The target is a PqqD family protein from Actinomycetota.

Target sequence: MDDHTPDALPEPSPDVVWRRLNDEVVLVHLPTNRIFSLNVTGARLWELLSEEGSRAAIETRIGSEFGVAAGEVTAAVDALVSELLRERLVRARSSP

Starting nanobody sequence: EVQLVESGGGLVQPGGSLRLSCAASGFTLTSFVMSWVRQAPGKGLEWVSYIIGIFGLINYADSVKGRFTISRDNSKNTLYLQMNSLRAEDTASYYCARSYYIDDEDIVWGQGTLVTVSS

Predicted structure:
């Protein structure tokens, strides 16, 4: 079931440039020149945020691809997304 | 019981290197935000670096970027901080911290390990 708008995860900010290195991802927040990295699991999440807005779909994909229990995936996504929002690496999806 | 035990501090000359370790017990490192935080003598706490959850989001304070590297060995449930090109300004007690979020009030601290960078 594809969840609707209230359960959408944010999307990558246009202020961030990124590149994949050795299955990991490096992110640069251009306004602040802050540099972040994500491991292979985080790189996959970053890719999914660019393609899919549904939290349920993203969490299901991460859980199945990496063998992580559903409750643990939700907690991990919450922690990560909280920090991505705080550092303005992601933004709410545009619509309204 | 949840515990964090830091080790690896000591006296080192400017330009030298140290590797700090933080052995975690009672929880799995990849389930939390893990941070290094330092306190120079007479100063407040200064965040150094973090690594978050299974996704491994890593960030560094500007003052250590390019010189320090955070890492973890999940099989040993141990967090590391590799410190290179050390400067006198890096002298501090270094603490390992566990939280659910960066701004979390529920923080578990280690006892700290002292790093002194001095000629």
């Amino acid at each position: 079931m594809d969840d609707h708008t209230p359960d959408a995860l944010p999307e990558p900010s246009p202020d961030v440039v990124w590149r994949r290195l050795n299955d990991e991802v490096v992110l640069v927040h251009l306004p602040t020149n802050r540099i972040f990295s994500l491991n292979v699991t985080g790189a996959r999440l970053w890719e999914l945020l660019s393609e899919e807005g549904s939290r349920a779909a993203i969490e299901t994909r991460i859980g199945s691809e990496f063998g992580v229990a559903a409750g643990e995936v939700t907690a991990a996504v919450d922690a990560l997304v909280s920090e991505l929002l705080r550092e303005r690496l992601v933004r709410a999806r545009s619509s309204p | 019981e949840v515990q964090l035990v830091e080790s690896g501090g000591g006296l080192v000359q400017p330009g030298g290197s140290l590797r700090l370790s933080c052995a975690a017990s009672g929880f799995t490192l990849t389930s939390f935000v893990m941070s290094w935080v330092r306190q120079a003598p007479g100063k407040g706490l200064e965040w150094v670096s973090y690594i978050i959850g299974i996704f491994g989001l890593i960030n560094y304070a500007d003052s250590v970027k390019g010189r320090f590297t955070i890492s973890r060995d999940n099989s040993k449930n141990t967090l590391y901080l590799q410190m290179n090109s050390l400067r006198a300004e890096d002298t501090a007690s270094y603490y390992c911290a566990r939280s659910y979020y960066i701004d979390d009030e529920d923080i578990v601290w280690g006892q700290g390990t002292l790093v002194t960078v001095s000629s």

All structures and binding outcomes here are computed rather than measured, and experiments could show otherwise.

## Candidate 1

Y50S + I58L scores far below the starting design, which remains the baseline. In the binder's CDR2 loop, Tyr50 rests against target Glu83 and hydrogen-bonds to it, while Ile58 pairs backbone to backbone with target Ser37. The mutant has no reliable modelled pose. Serine is probably too short to reach Glu83, but the two mutations cannot be separated.

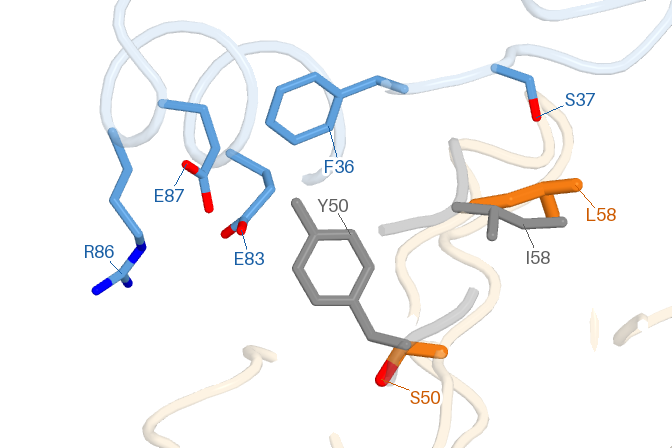
Y50S + I58L is shown near target Phe36, Ser37 and Glu83, with old side chains gray, new ones orange and target residues blue. Each close-up shows one of several predicted models, with close polar atoms joined by dashes; the text goes by what most predictions agree on, which may be fewer bonds.

## Candidate 2

With Y50R + Y101V, computed binding goes down sharply, and the pair is dropped. Arginine could in principle pair with target Glu83, yet no dependable complex emerges. Binder Tyr101, in CDR3, only grazes target Ser82 in the baseline, so losing Tyr50 seems the likelier cause.

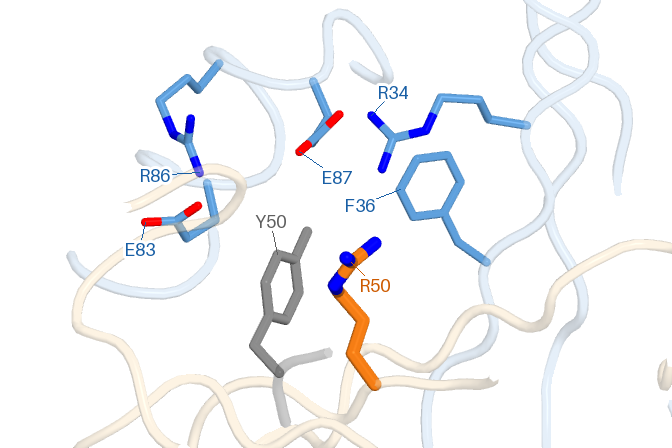
Y50R is shown beside target Arg34, Phe36, Glu83, Arg86 and Glu87.

## Candidate 3

F55P + I58F is predicted to be very harmful and is discarded. Binder Phe55, in CDR2, nestles among target Thr41, Gly42, Leu45, Ile62, Ala76, Val77 and Leu80, and its backbone hydrogen-bonds to that of target Asn39. Proline offers neither the bulk for this largely hydrophobic pocket nor a backbone NH, which may explain why the mutant cannot be placed with confidence.

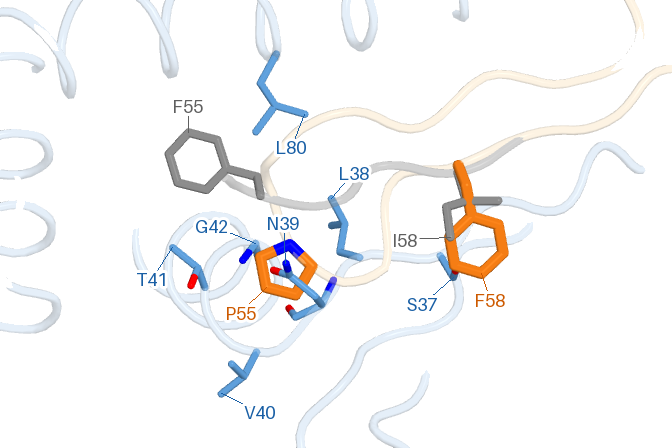
F55P + I58F is overlaid on the baseline pose near target Ser37, Asn39, Thr41 and Leu80.

## Candidate 4

L57Q + N59D is far inferior by the score, so the baseline stands. In CDR2, Leu57 lies against target Phe36, Leu38, Leu80, Glu83 and Leu84, and binder Asn59 also meets Phe36. The mutant's pose is uncertain. Glutamine plausibly suits this greasy patch poorly, and aspartate adds negative charge near an acidic helix.

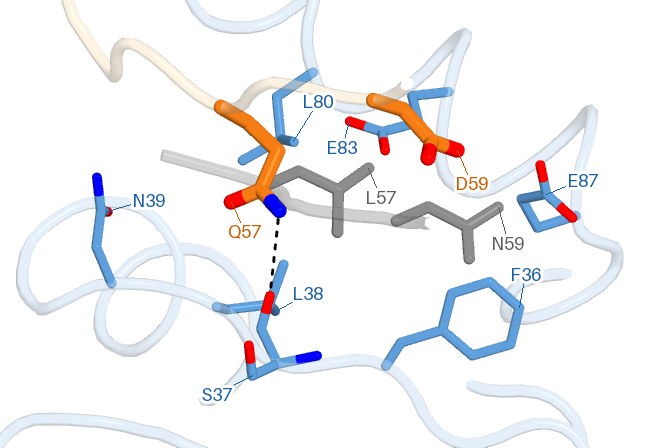
L57Q + N59D appears with target Phe36, Leu38, Leu80 and Glu83.

## Candidate 5

I102V scores above the baseline and is carried forward. In CDR3, Ile102 contacts target Glu83 and Arg86, whereas valine, one carbon smaller, keeps only Glu83. Close packing against Arg86 thus appears dispensable, although the contacts do not explain the gain.

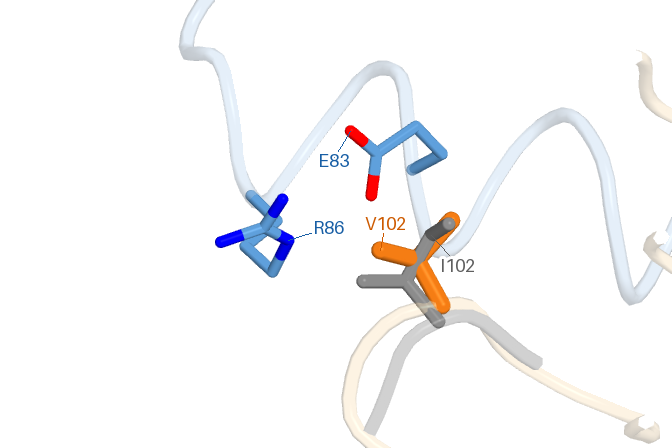
I102V is shown next to target Glu83 and Arg86.

## Candidate 6

G56D sends computed binding steeply down and is not kept. Gly56, in CDR2, lightly brushes target Ser37, Leu38 and Asn39. Aspartate gains packing and a hydrogen bond with Asn39, but binder Phe55 loses contact with target Ile62. A side chain here may distort the loop and unseat the neighbouring ring, costing more than the new bond returns.

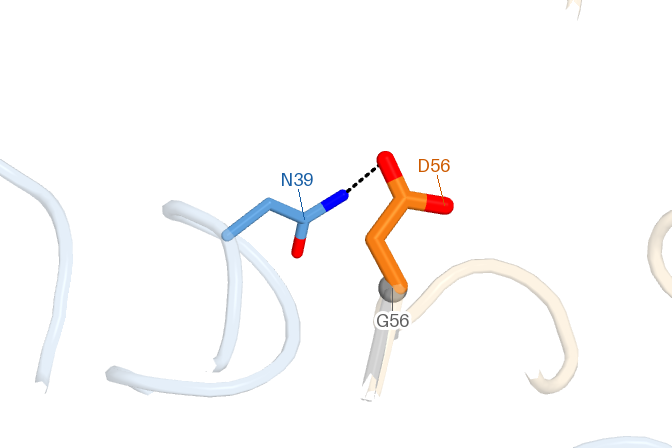
G56D is shown beside target Asn39.

## Candidate 7

F55S + V102A scores far below the baseline and is set aside. No trustworthy pose is found. Serine would leave the pocket around binder Phe55 mostly empty, and alanine shortens the CDR3 side chain that meets target Glu83. The former probably matters more, though this pair cannot establish that.

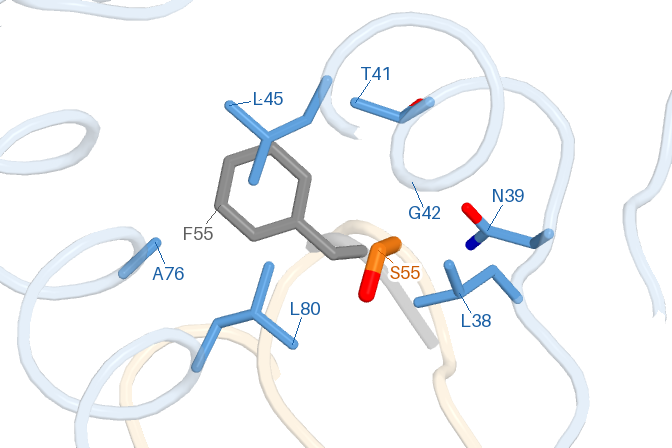
F55S is superimposed on the baseline pose among target Thr41, Leu45, Ala76 and Leu80.

## Candidate 8

F55L alone is predicted to be strongly harmful, and Phe55 stays. Leucine preserves hydrophobic character, yet the binder no longer has a well-defined placement. The pocket between the target's helices seems to require the reach and flat shape of the phenyl ring as well.

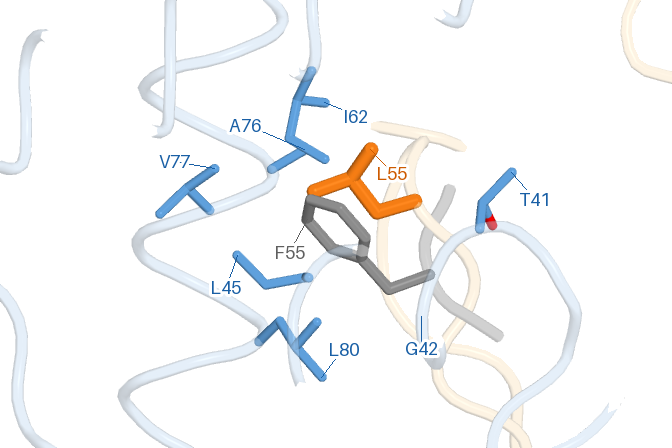
F55L appears among target Leu45, Ile62, Ala76, Val77 and Leu80.

## Candidate 9

I54L is inferior by the score and is not adopted. At this CDR2 position, both isomers contact target Thr41, Val68 and Ala76 and make a backbone hydrogen bond to target Asn39. The unchanged contacts leave the decline unexplained, though isoleucine's branching near the backbone may fit the loop better.

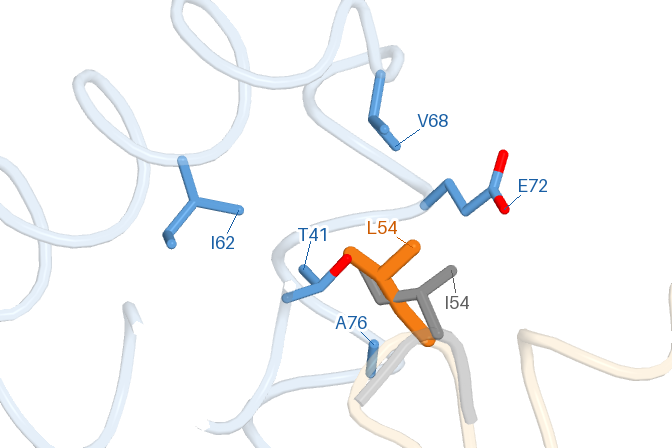
I54L is shown with target Thr41, Val68 and Ala76.

## Candidate 10

With L29I + S31K, computed binding goes up, and both CDR1 mutations join I102V in the baseline. Binder position 29 has no stable target contact before or after. Ser31 scarcely reaches target Glu72, whereas the longer lysine lies against it. Charge attraction is a plausible contributor, but S31K is not tested alone.

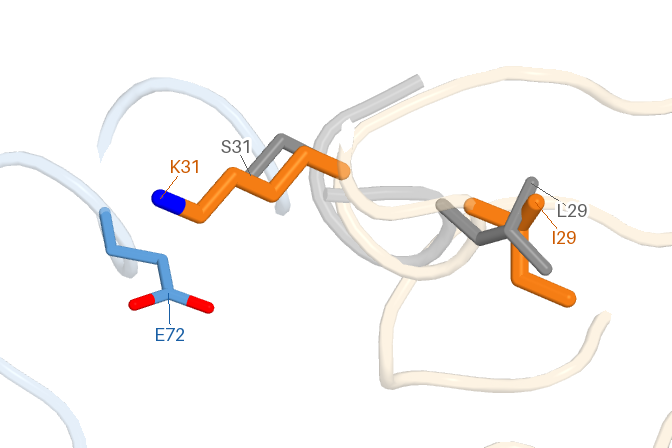
L29I + S31K is shown with target Glu72.

## Candidate 11

Y50F + I58V scores far below the baseline and is rejected. Binder Val58 retains the backbone bond with target Ser37, and Phe50 still leans on target Glu83 but cannot hydrogen-bond to it. This points to the tyrosine hydroxyl as important, although valine may share responsibility.

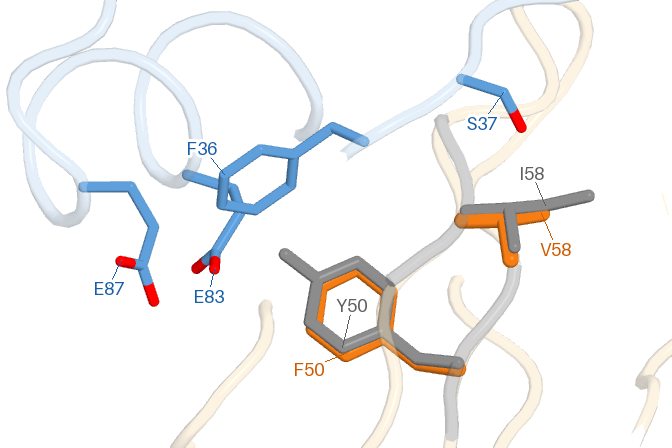
Y50F + I58V appears beside target Phe36, Ser37, Glu83 and Glu87.

## Candidate 12

F55Y + D103W is predicted to be severely harmful, leaving the baseline unchanged. The binding geometry becomes uncertain. Tyrosine would push a hydroxyl into the nonpolar pocket that holds binder Phe55, while tryptophan adds bulk in CDR3, where Asp103 only skims target Arg86. Either could contribute.

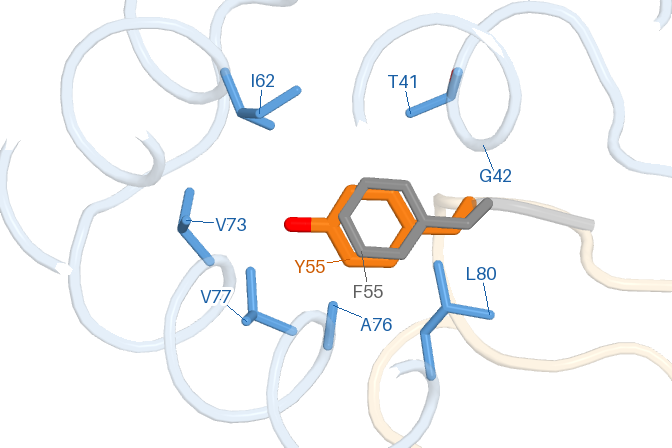
F55Y is shown among target Ile62, Val73, Ala76, Val77 and Leu80.

## Candidate 13

Computed binding goes far down with Y50P + I52P, and neither is retained. In the baseline, both CDR2 residues touch target Glu83, and Ile52 also covers target Ala79. The mutant yields no credible pose. Two prolines remove these side chains and probably disturb the strand leading into the loop.

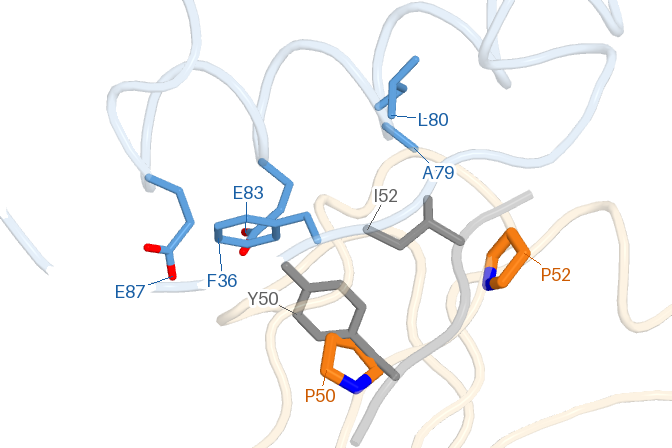
Y50P + I52P is laid onto the baseline pose near target Phe36, Ala79 and Glu83.

## Candidate 14

I54H + F55V is greatly inferior by the score and is dropped. Histidine brings polarity where binder Ile54 meets target Val68 and Ala76, and valine is likely too short to fill the adjacent pocket. Without a dependable pose, both readings rest on the baseline's contacts.

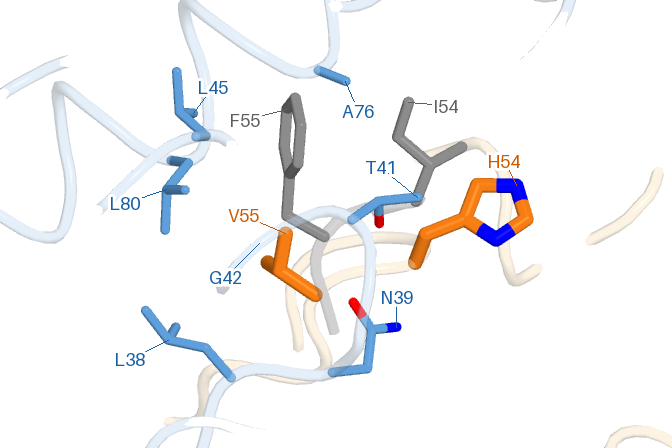
I54H + F55V appears with target Asn39, Thr41, Leu45, Ala76 and Leu80.

## Candidate 15

F55S + Y101H scores far below the baseline, which is kept. Serine again removes the pocket-filling ring, and the complex cannot be modelled reliably. Binder Tyr101 now sits against target Ala79 and Ser82 in the baseline, so its replacement may add to the loss.

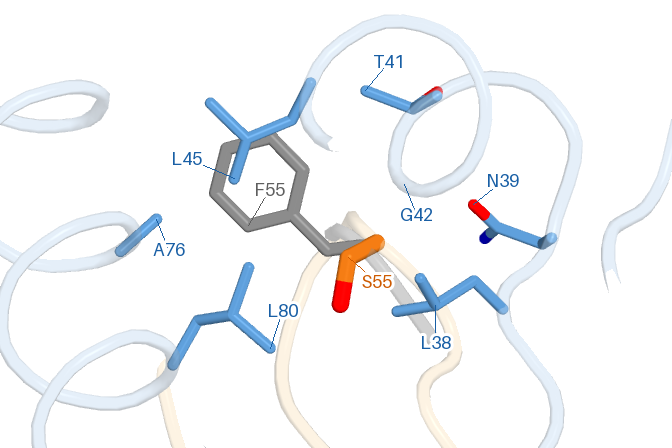
F55S is overlaid on the baseline pose beside target Gly42, Leu45, Ala76 and Leu80.

## Candidate 16

Y101N is predicted to be harmful and is not carried forward. The smaller asparagine makes only glancing contact with target Ala79 and Ser82, where tyrosine lies snugly. A broad ring appears useful for covering this part of the helix.

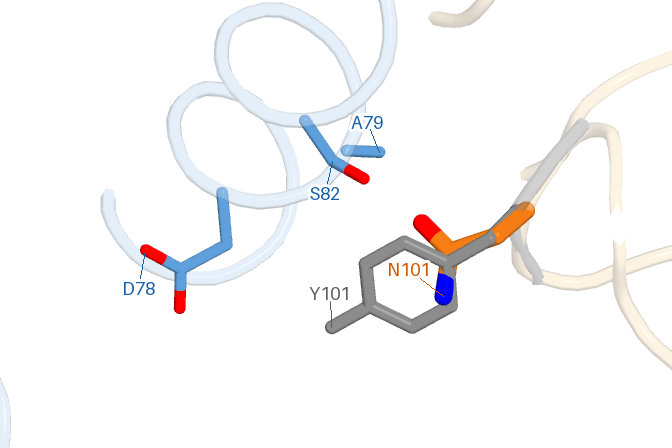
Y101N is shown near target Asp78, Ala79 and Ser82.

## Candidate 17

V33T + G53D is superior by the score and becomes the baseline. Position 33, in CDR1, makes no lasting target contact in either form. In CDR2, Asp53 reaches target Ala76, where glycine had no stable contact. Binder Tyr100 also gains packing against target Ala75 and Ala79 and a hydrogen bond to the Ala75 backbone. The pair may help CDR3 settle onto the helix, but neither mutation can be credited alone.

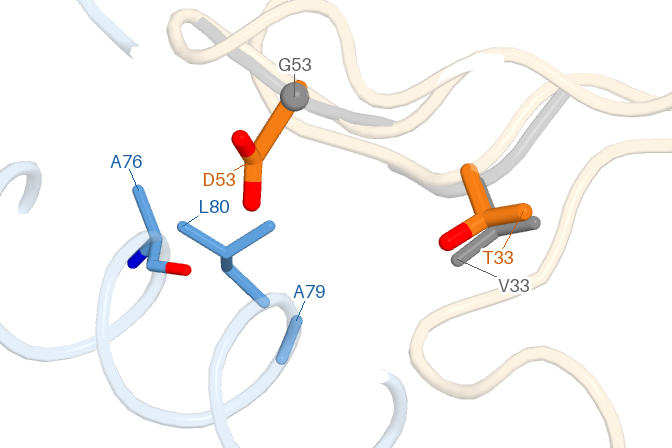
V33T + G53D is shown with target Ala76, Ala79 and Leu80.

## Final design

The best design is candidate 17, which carries L29I + S31K + V33T + G53D + I102V. It scores far above the start, and its interface is predicted with confidence.

Final sequence: EVQLVESGGGLVQPGGSLRLSCAASGFTITKFTMSWVRQAPGKGLEWVSYIIDIFGLINYADSVKGRFTISRDNSKNTLYLQMNSLRAEDTASYYCARSYYVDDEDIVWGQGTLVTVSS

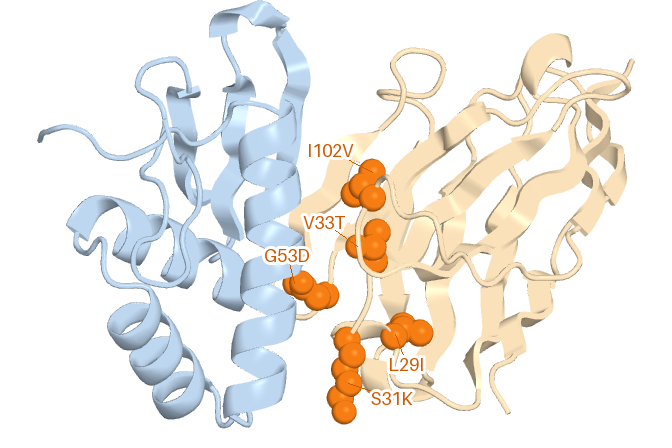
The whole final complex shows the target in pale blue and the binder in pale orange, with side chains that differ from the start as orange spheres.

## What the target favors

The predictions favor an interface centred on the binder's CDR2. Phe55 fills the pocket lined by target Leu45, Ile62, Val77 and Leu80, flanked by hydrophobic Ile54 and Leu57, with glycine at position 56. The binder's backbone hydrogen-bonds to target Ser37 and Asn39. Tyr50 supplies a ring and a hydrogen-bond donor for target Glu83, with nonpolar Ile52 alongside.

Around this core, the predictions favor coverage of the target helix bearing Glu72 and Glu83. Binder Tyr100 and Tyr101 lie along it, both hydrogen-bonding to target Asp78 in the final design, and valine is preferred to isoleucine at binder position 102. Binder Lys31 and Asp53 add contacts with target Glu72 and Ala76, respectively, though each is supported only as part of a pair.

The changes to avoid are replacing Phe55, even with leucine, putting aspartate at position 56 and, less severely, I54L and Y101N. Paired mutations also argue against losing the Tyr50 hydroxyl or making position 57 polar. Every gain in predicted binding comes with the core side chains left intact.